A tryptophan in a surface loop is the landmark of this site on acyl-homoserine-lactone synthase, an enzyme that makes bacterial quorum-sensing signals. We approach it with a 64-residue minibinder. Every structure here, and every gain, loss or tie, is estimated by computation rather than measured.

Target: MAPQAQIYRAVFCRAKTDPYTVYALQRFRKSLFVDELGWDLTTFGDRESDQFDTDAAVHCALFKDDAIIGGFRALPTDTNYLVRDVFPQLATLRAYPSRADVWEISRFGVAPCTERLYLARVLYSLMFRFGHSRQATALVALADLTYERFLTRLGIRTRRYGPPQVIGTDRSGRNLRAVAGEIPLQDQNGEKFQQLLSLASKLDIQDEAHVRRSERISA

Starting binder: MESVFDILLDDDSEEDVIEGLRRFIDFMFFVSRVLNGNEEESEEARRRRRRINPEEYLKLVGFV

Co-folded model of the target and the binder:
């Protein structure tokens, strides 16, 4: 059983202390988001990185054996983060968070493989376990309306910082709508959510990034 | 294990679910360009986006 349990493992890491894993994750991001999915992102050779890959970012790498097959990025909202900085207009009903216990999730994806829907669910489970490990009260992300519905159908309760707004148009002039979404972690109590959480309960998680910066760095 | 299509179905028609998944793909491409400061969609990106099976796309990616 130990060899089977070691097929999948996860690492939570930061670039400063584990640059090897973070660079491997950047290669995974290029392979998935640019090569497979066709996003027009800036690349650096075989890696993808952007301005939000700051020292404050914690990265999740999901491994199958020695290969990264999924991951996400988490940014604490008491530093710059994507949805507030790029889409400030979406928070018309409640202010965007600026708190160490609220995290933005981005660059969330899994490799194209036969078990990809299962792995995506495992990655959601890891995302919630990350939040719990940081005693986070909520996760935040940019979402369109179809994806918001998909999350609800997976059993994940969500809230909005404002009503849907048009953020642009596609090539045919059709409106593209987004919400600034919140996943309140203390309000997730449905059976589907608990089943989702259980998917990573036996997964080996190496948390290399669980450092209390305020206790070590504060003057 | 439910498919993405089955997860999204409710009282919606199959055509409405497919349209919603296509809008999701268009959204992800748009946001990726905005985040990277690219103003135009390349011809290759447009062809890739149009060929993608919408159900498979959502199996692979969530938050931008």
């Amino acid at each position: 059983m130990a060899p089977q349990a070691q097929i999948y493992r996860a690492v939570f890491c930061r670039a400063k202390t584990d640059p090897y894993t973070v660079y491997a994750l950047q290669r995974f991001r290029k392979s998935l988001f640019v090569d497979e999915l066709g996003w027009d992102l800036t690349t650096f050779g075989d890696r993808e990185s952007d301005q939000f890959d700051t020292d404050a970012a914690v990265h999740c790498a999901l491994f199958k054996d020695d290969a990264i097959i999924g991951g996400f990025r988490a940014l604490p909202t008491d530093t710059n983060y994507l949805v507030r900085d790029v889409f400030p207009q979406l928070a018309t009903l409640r202010a965007y968070p600026s708190r160490a216990d609220v995290w933005e999730i981005s660059r969330f994806g899994v490799a194209p493989c036969t078990e990809r829907l299962y792995l995506a669910r495992v990655l959601y489970s890891l995302m919630f376990r990350f939040g719990h490990s940081r005693q986070a009260t909520a996760l935040v992300a940019l979402a369109d309306l179809t994806y918001e519905r998909f999350l609800t159908r997976l059993g994940i309760r969500t809230r909005r910082y404002g009503p849907p707004q048009v953020i642009g148009t596609d090539r045919s002039g059709r409106n593209l709508r987004a919400v600034a979404g919140e996943i309140p972690l203390q309000d997730q109590n449905g059976e589907k959510f608990q089943q989702l959480l259980s998917l990573a309960s036996k997964l080996d998680i190496q948390d290399e990034a669980h450092v209390r910066r305020s206790e070590r760095i504060s003057a | 294990m439910e498919s993405v299509f089955d997860i999204l179905l409710d009282d919606d028609s199959e055509e409405d679910v497919i349209e919603g998944l296509r809008r999701f793909i268009d959204f992800m491409f748009f946001v990726s360009r905005v985040l990277n400061g690219n103003e135009e969609e390349s011809e290759e990106a447009r062809r890739r986006r149009r060929r993608i099976n919408p159900e498979e796309y959502l199996k692979l990616v969530g938050f931008v």

That tryptophan is the target's W39. Binder helix 2 runs past it, helices 1 and 4 meet target F150, and a short terminal strand pairs with the target backbone at R107 and F108. Each trial makes replacements in the running best, initially the starting binder.

## Trial 1: Position 58

L58F enlarges a helix 4 leucine that rests against target Y147 and F150. The variant is predicted to behave as an improved binder and becomes the running best. The phenylalanine keeps both aromatic neighbours and also reaches target T146, so its broad ring probably covers this patch more fully.

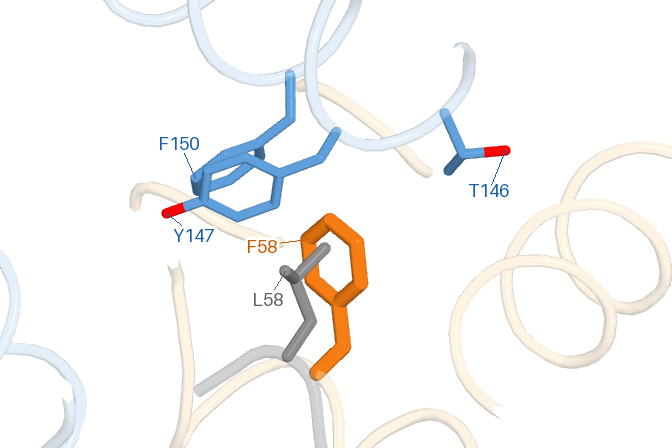
L58F beside target T146, Y147 and F150, with the old side chain gray, the new one orange and target residues blue. Each close-up shows one of several predicted models, with close polar atoms joined by dashes; the text follows the consensus of the predictions, so the two can differ.

## Trial 2: Position 62

G62A adds a methyl group to a strand glycine whose backbone hydrogen-bonds with target F108. Incorporating it is predicted to leave affinity about the same, so G62 stays. Alanine preserves the pairing and touches target F108, Y124 and Y147. There appears to be room for a methyl, but little reward here.

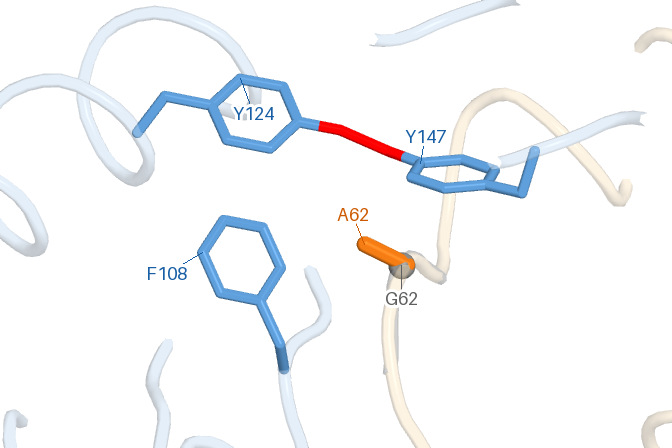
G62A with target F108, Y124 and Y147.

## Trial 3: Position 46

R46T replaces a helix 3 arginine lying against target R171, a like charge. The computed verdict is neutral for binding, and R46 stays. Threonine only grazes R171, while binder R50 now sits near it, so one repulsion may simply replace another.

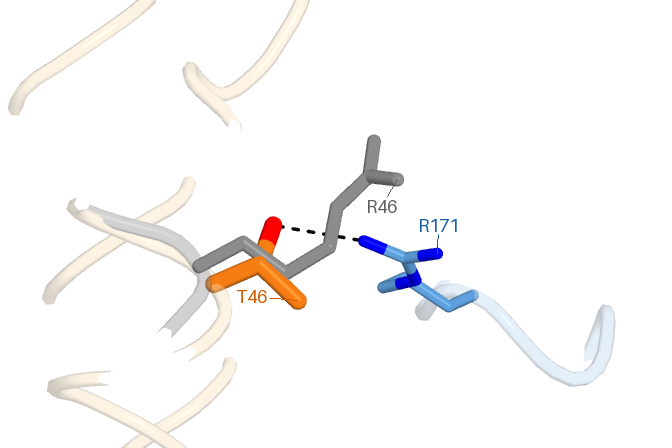
R46T near target R171.

## Trial 4: Positions 27, 46 and 60

In F27L/R46E/L60R, the helix 2 phenylalanine starts against target L142, A143, D144, I167 and A178, and R46 faces target R171. L60, in helix 4, touches target L32, L37, P112 and R116 and pairs its backbone with V110.

With these replacements, the binder's predicted hold tightens, and all three are carried forward. L27 shifts away from target L142 and A143 toward L176 and R177. E46 forms a salt bridge with target R171, and R60 forms one with target E36 while keeping its backbone pairing. Better charge matching is a plausible reason, though no replacement is isolated.

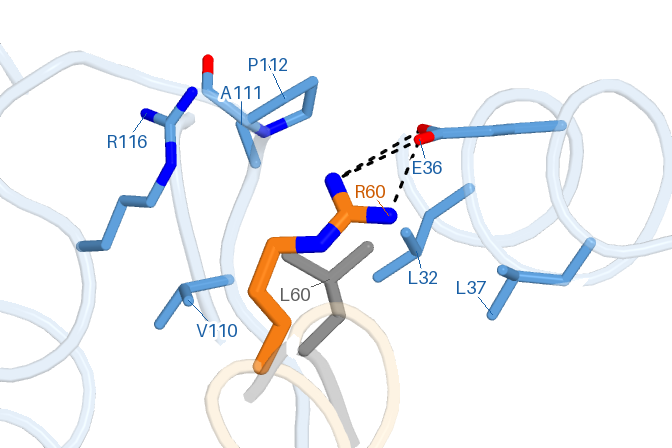
L60R among target L32, E36, L37, V110, A111, P112 and R116.

## Trial 5: Positions 41, 50 and 63

E41Q/R50L/F63L alters a loop glutamate touching target R171, a helix 3 arginine skimming target D170 and S172, and a strand phenylalanine nested among target I105, F108, M127, A141, Y147 and L151.

The variant is modelled as a severely compromised binder and is discarded. Q41 scarcely meets R171, and L50 has no lasting contact. L63 retains its backbone bonds but packs only against F108 and Y147. An underfilled hydrophobic pocket is the likeliest cost, although the other replacements may contribute.

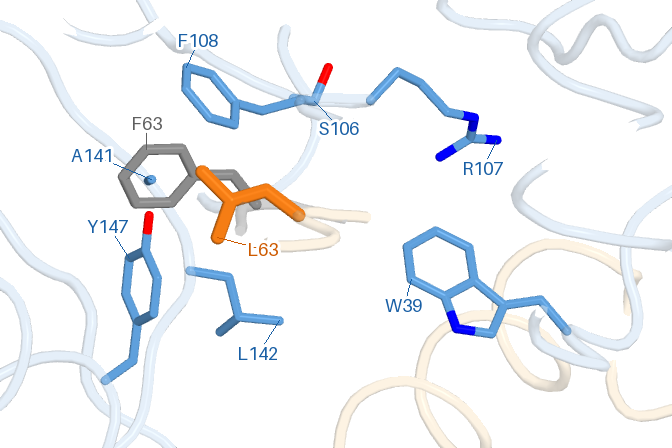
F63L with target W39, S106, R107, F108, A141, L142 and Y147.

## Trial 6: Positions 7, 33, 35 and 41

In I7T/R33N/L35F/E41A, the helix 1 isoleucine starts against target F150 and R153. In helix 2, R33 touches target D40 and L35 touches target F52 and L82, while E41 meets target R171.

Incorporating the set is predicted to reduce affinity sharply, and it is dropped. The variant has no reliable placement on the target, so new contacts cannot be read. Lost nonpolar surface at position 7 or crowding at 35 are only guesses.

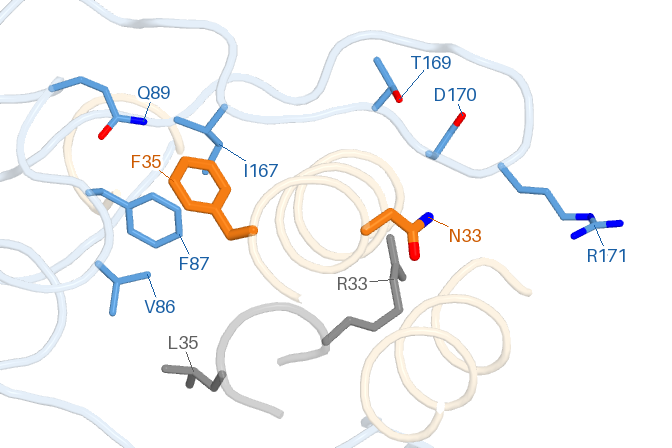
L35F and R33N overlaid on the earlier pose, with target V86, F87, Q89, I167 and T169 to R171.

## Trial 7: Positions 10, 53 and 57

D10G/N53D/Y57F changes two loop residues: D10 brushes target R153, and N53 has no stable partner. Y57, in helix 4, lies against target L37 and W39 and hydrogen-bonds to W39.

The predicted effect on binding is neutral, and the running best stands. Both loop positions remain peripheral. F57 loses the hydrogen bond but keeps the packing, suggesting that the ring matters more than its hydroxyl.

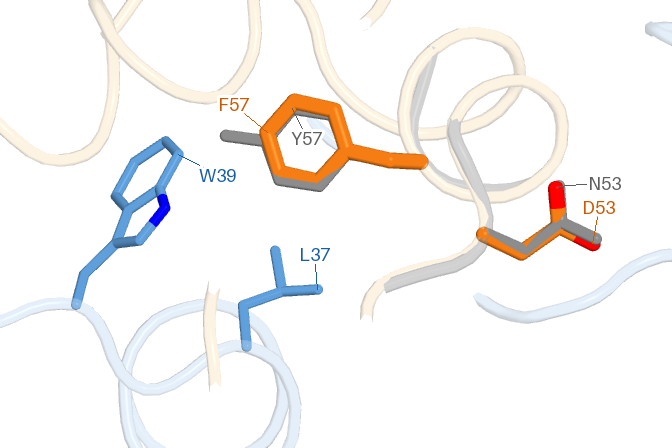
Y57F and N53D, with target L37 and W39.

## Trial 8: Positions 8, 9, 12 and 27

L8F/L9F/D12N/L27E involves two helix 1 leucines, L8 against target R149 and F150 and L9 just reaching target R153. Loop residue D12 has a salt bridge with target R149, and L27 sits against target D144, I167 and L176 to A178.

With these present, the modelled hold loosens greatly, and none is kept. No trustworthy pose emerges. E27 is a reasonable suspect because it would put a negative charge among nonpolar side chains and beside D144, but the blame cannot be separated.

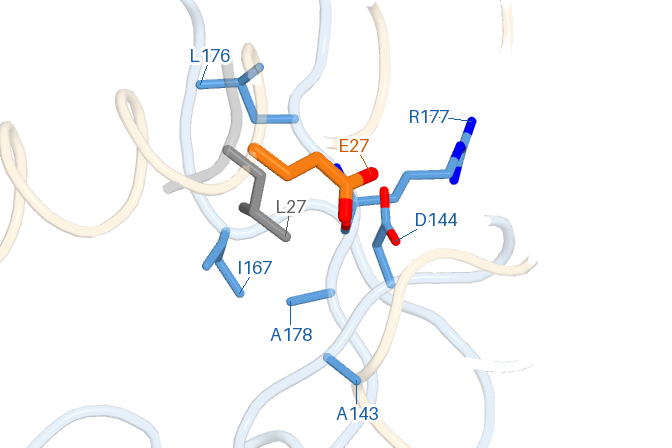
L27E overlaid on the earlier pose, with target A143, D144, I167 and L176 to A178.

## Trial 9: Position 48

R48K replaces a helix 3 arginine that hydrogen-bonds to the backbone of target D35. The variant is predicted to bind about as well as the running best, which keeps R48. Lysine finds no steady partner, implying that the original bond contributes little.

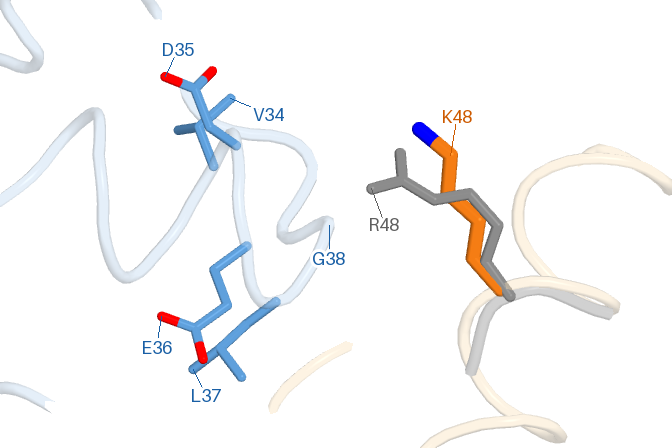
R48K beside target V34 to G38.

## Trial 10: Positions 12, 23 and 57

D12K/R23E/Y57F reverses the charges of D12, paired with target R149, and helix 2 residue R23, which lies against target R174. It also removes the Y57 hydroxyl that bonds to target W39.

Incorporating these is expected to reduce affinity greatly, and the running best is unchanged. The variant cannot be placed with confidence. Since Y57F was tolerated in trial 7, suspicion falls on the charge reversals, even though glutamate near R174 looks attractive on paper.

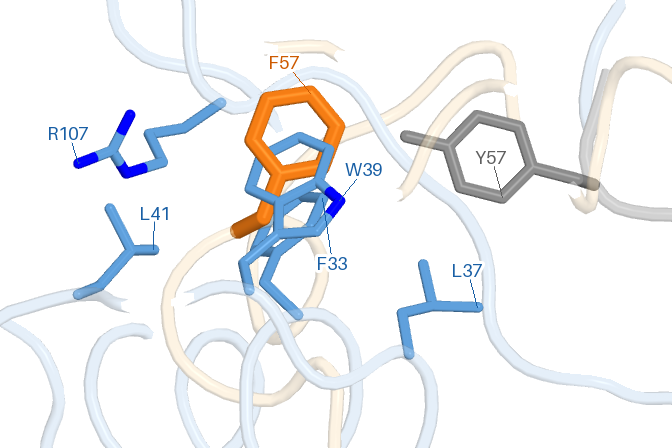
Y57F overlaid on the earlier pose, with target F33, L37, W39, L41 and R107.

## Trial 11: Positions 8, 30, 58 and 59

In L8E/F30H/F58L/K59I, L8 starts against target R149 and F150, and F58 against target T146, Y147 and F150. F30, in helix 2, covers target I167, G168 and L176, and K59, in helix 4, touches target L117.

The computed verdict is neutral, and nothing is carried forward. E8 gives up its packing and L58 loses T146. However, H30 keeps its neighbours and adds a hydrogen bond to the I167 backbone, while I59 also reaches target R116. Gains and losses may cancel.

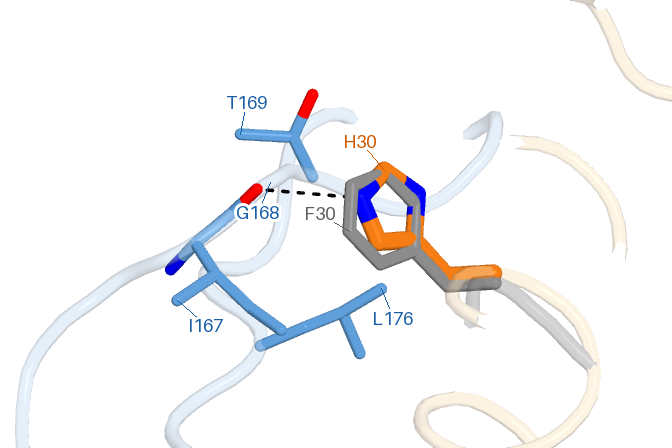
F30H with target I167, G168, T169 and L176.

## Trial 12: Positions 20, 32, 57 and 59

G20E/S32A/Y57F/K59E changes two helix 2 residues: G20, whose backbone bonds to target T146, and S32, which touches target W39 and L41 and bonds to the D40 backbone. Y57 contacts target L37 and W39, and K59 contacts target L117.

With all four present, the predicted hold tightens, giving a new running best. E20 and E59 form salt bridges with target R149 and R116, respectively. A32 and F57 shed hydrogen bonds but keep their packing. Acids facing arginines and nonpolar groups facing W39 could both help.

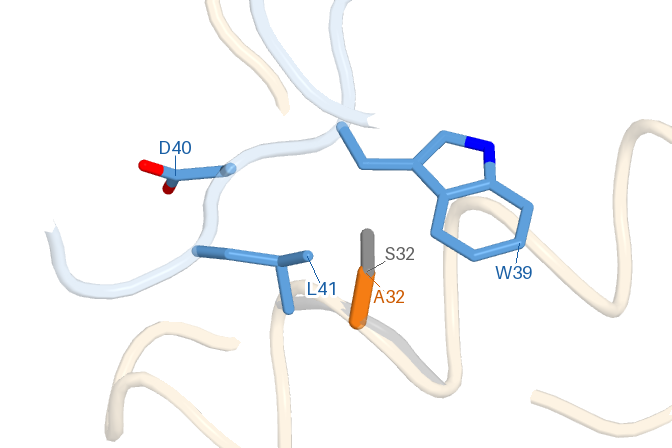
S32A with target W39, D40 and L41.

## Trial 13: Positions 1, 57, 58 and 60

M1E/F57Y/F58L/R60E alters the terminal methionine lying on target L117, Y118 and R121, and the rings against target L37/W39 and T146/Y147/F150. It also reverses R60, the partner of target E36.

The variant is predicted to be a weaker binder and is set aside. E1 and E60 gain salt bridges with target R121 and R116, and Y57 regains its W39 hydrogen bond. But E1 leaves L117 and Y118, L58 retains only Y147, and E60 faces the like charge of E36. The new polar contacts apparently fail to repay these costs.

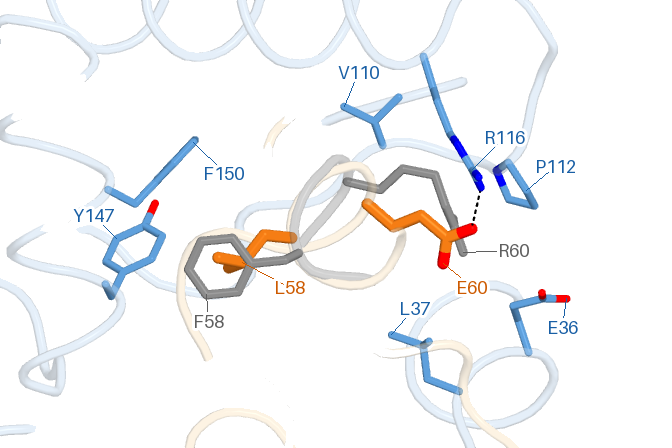
R60E and F58L with target E36, L37, V110, P112, R116, Y147 and F150.

## Trial 14: Positions 20, 39, 46 and 52

E20G/E39D/E46Y/I52L replaces the glutamates paired with target R149 and R171, plus two loop residues: E39, with no regular contact, and I52, touching target L37.

Incorporating these leaves predicted affinity essentially unaltered, and the running best stays. G20 recovers its backbone bond to target T146, Y46 rests on R171, L52 keeps L37, and D39 remains free. Both salt bridges vanish, so neither seems indispensable.

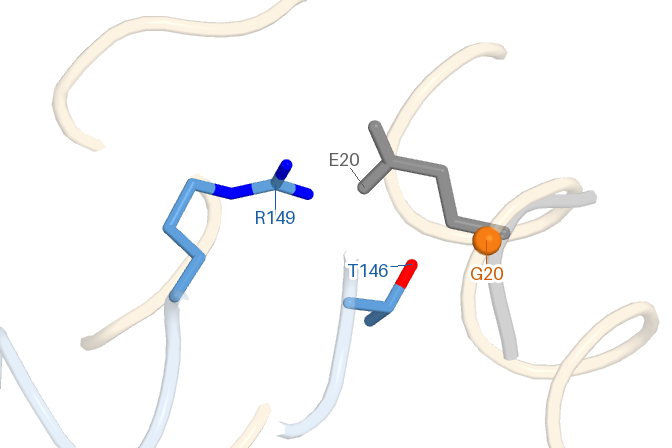
E20G with target T146 and R149.

## Trial 15: Positions 4, 12 and 62

In V4A/D12K/G62A, the helix 1 valine only grazes target F150, D12 now lacks a steady partner, and G62 pairs with target F108.

The computed verdict is stabilizing for binding, and all three are kept. A4 settles against F150, A62 packs against target F108 and Y147, and K12 touches target R149 despite their like charges. Closer packing may help, but G62A alone was neutral earlier, and the contacts do not fully explain the gain. D12K is evidently tolerable here, which points toward R23E in trial 10.

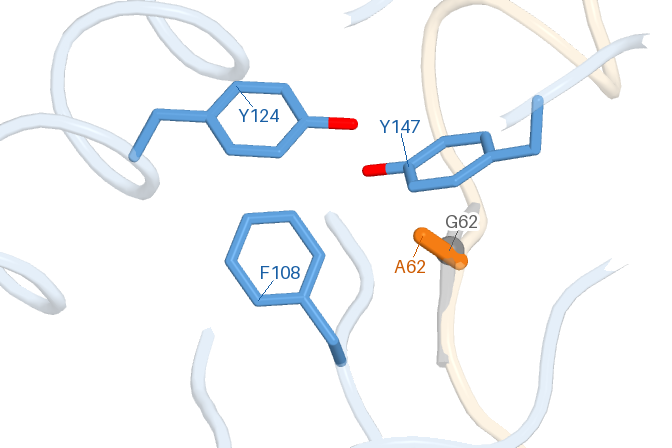
G62A with target F108, Y124 and Y147.

## Trial 16: Positions 23, 27 and 38

In R23E/L27F/N38Q, R23 starts against target R174, hydrogen-bonded to the N175 backbone. L27 contacts target D144, I167 and L176 to A178, and loop residue N38 skims target D40.

With these present, the predicted hold loosens greatly, and the set is rejected. E23 and Q38 have no stable contacts, F27 keeps only D144, and binder M1 leaves its patch, suggesting a displaced binder. The starting design accommodated F27, so R23E is again the leading suspect, though never tested alone.

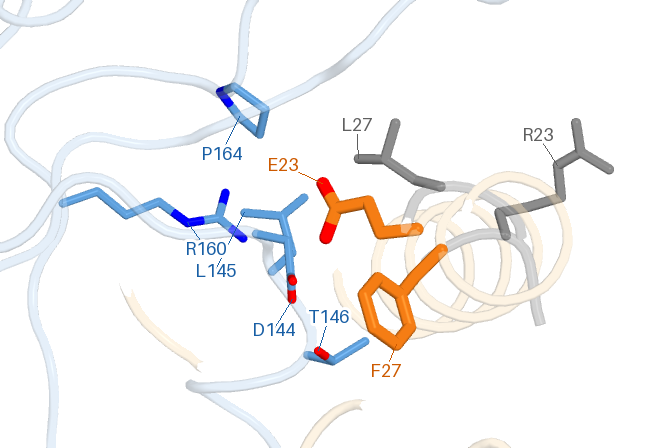
L27F and R23E, with the old binder overlaid on the new pose, beside target D144 to T146, R160 and P164.

## What the target wants

The best design overall comes from trial 15. It is predicted to bind far better than the start, with a confidently modelled interface.

Final binder: MESAFDILLDDKSEEDVIEELRRFIDLMFFVARVLNGNEEESEEAERRRRRINPEEFFERVAFV

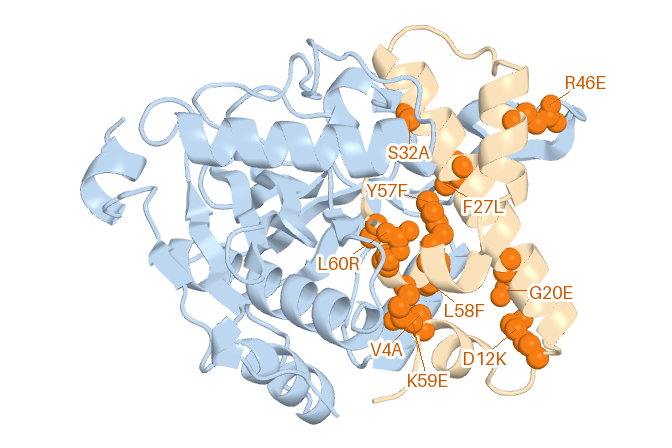
The final complex, target pale blue and binder pale orange, with side chains that differ from the start as orange spheres.

The predictions favor a paired terminal strand, with a small residue at binder position 62 and a large aromatic at 63 filling the pocket by target F108. They favor phenylalanine at 58 against target Y147 and F150, the only improvement isolated. Binder M28, F29, A32 and F57 give target W39 nonpolar cover, L27 and F30 cover target I167 and L176, and M1 and I7 add hydrophobic contacts farther out.

Around this core, the favored designs set binder R60 against target E36, and glutamates at 20, 46 and 59 near target arginines, although those at 20 and 46 appear replaceable. The computed losses, all from combined replacements, advise against shrinking F63, placing acids at 23, 27 or 60, and trading hydrophobic packing for salt bridges.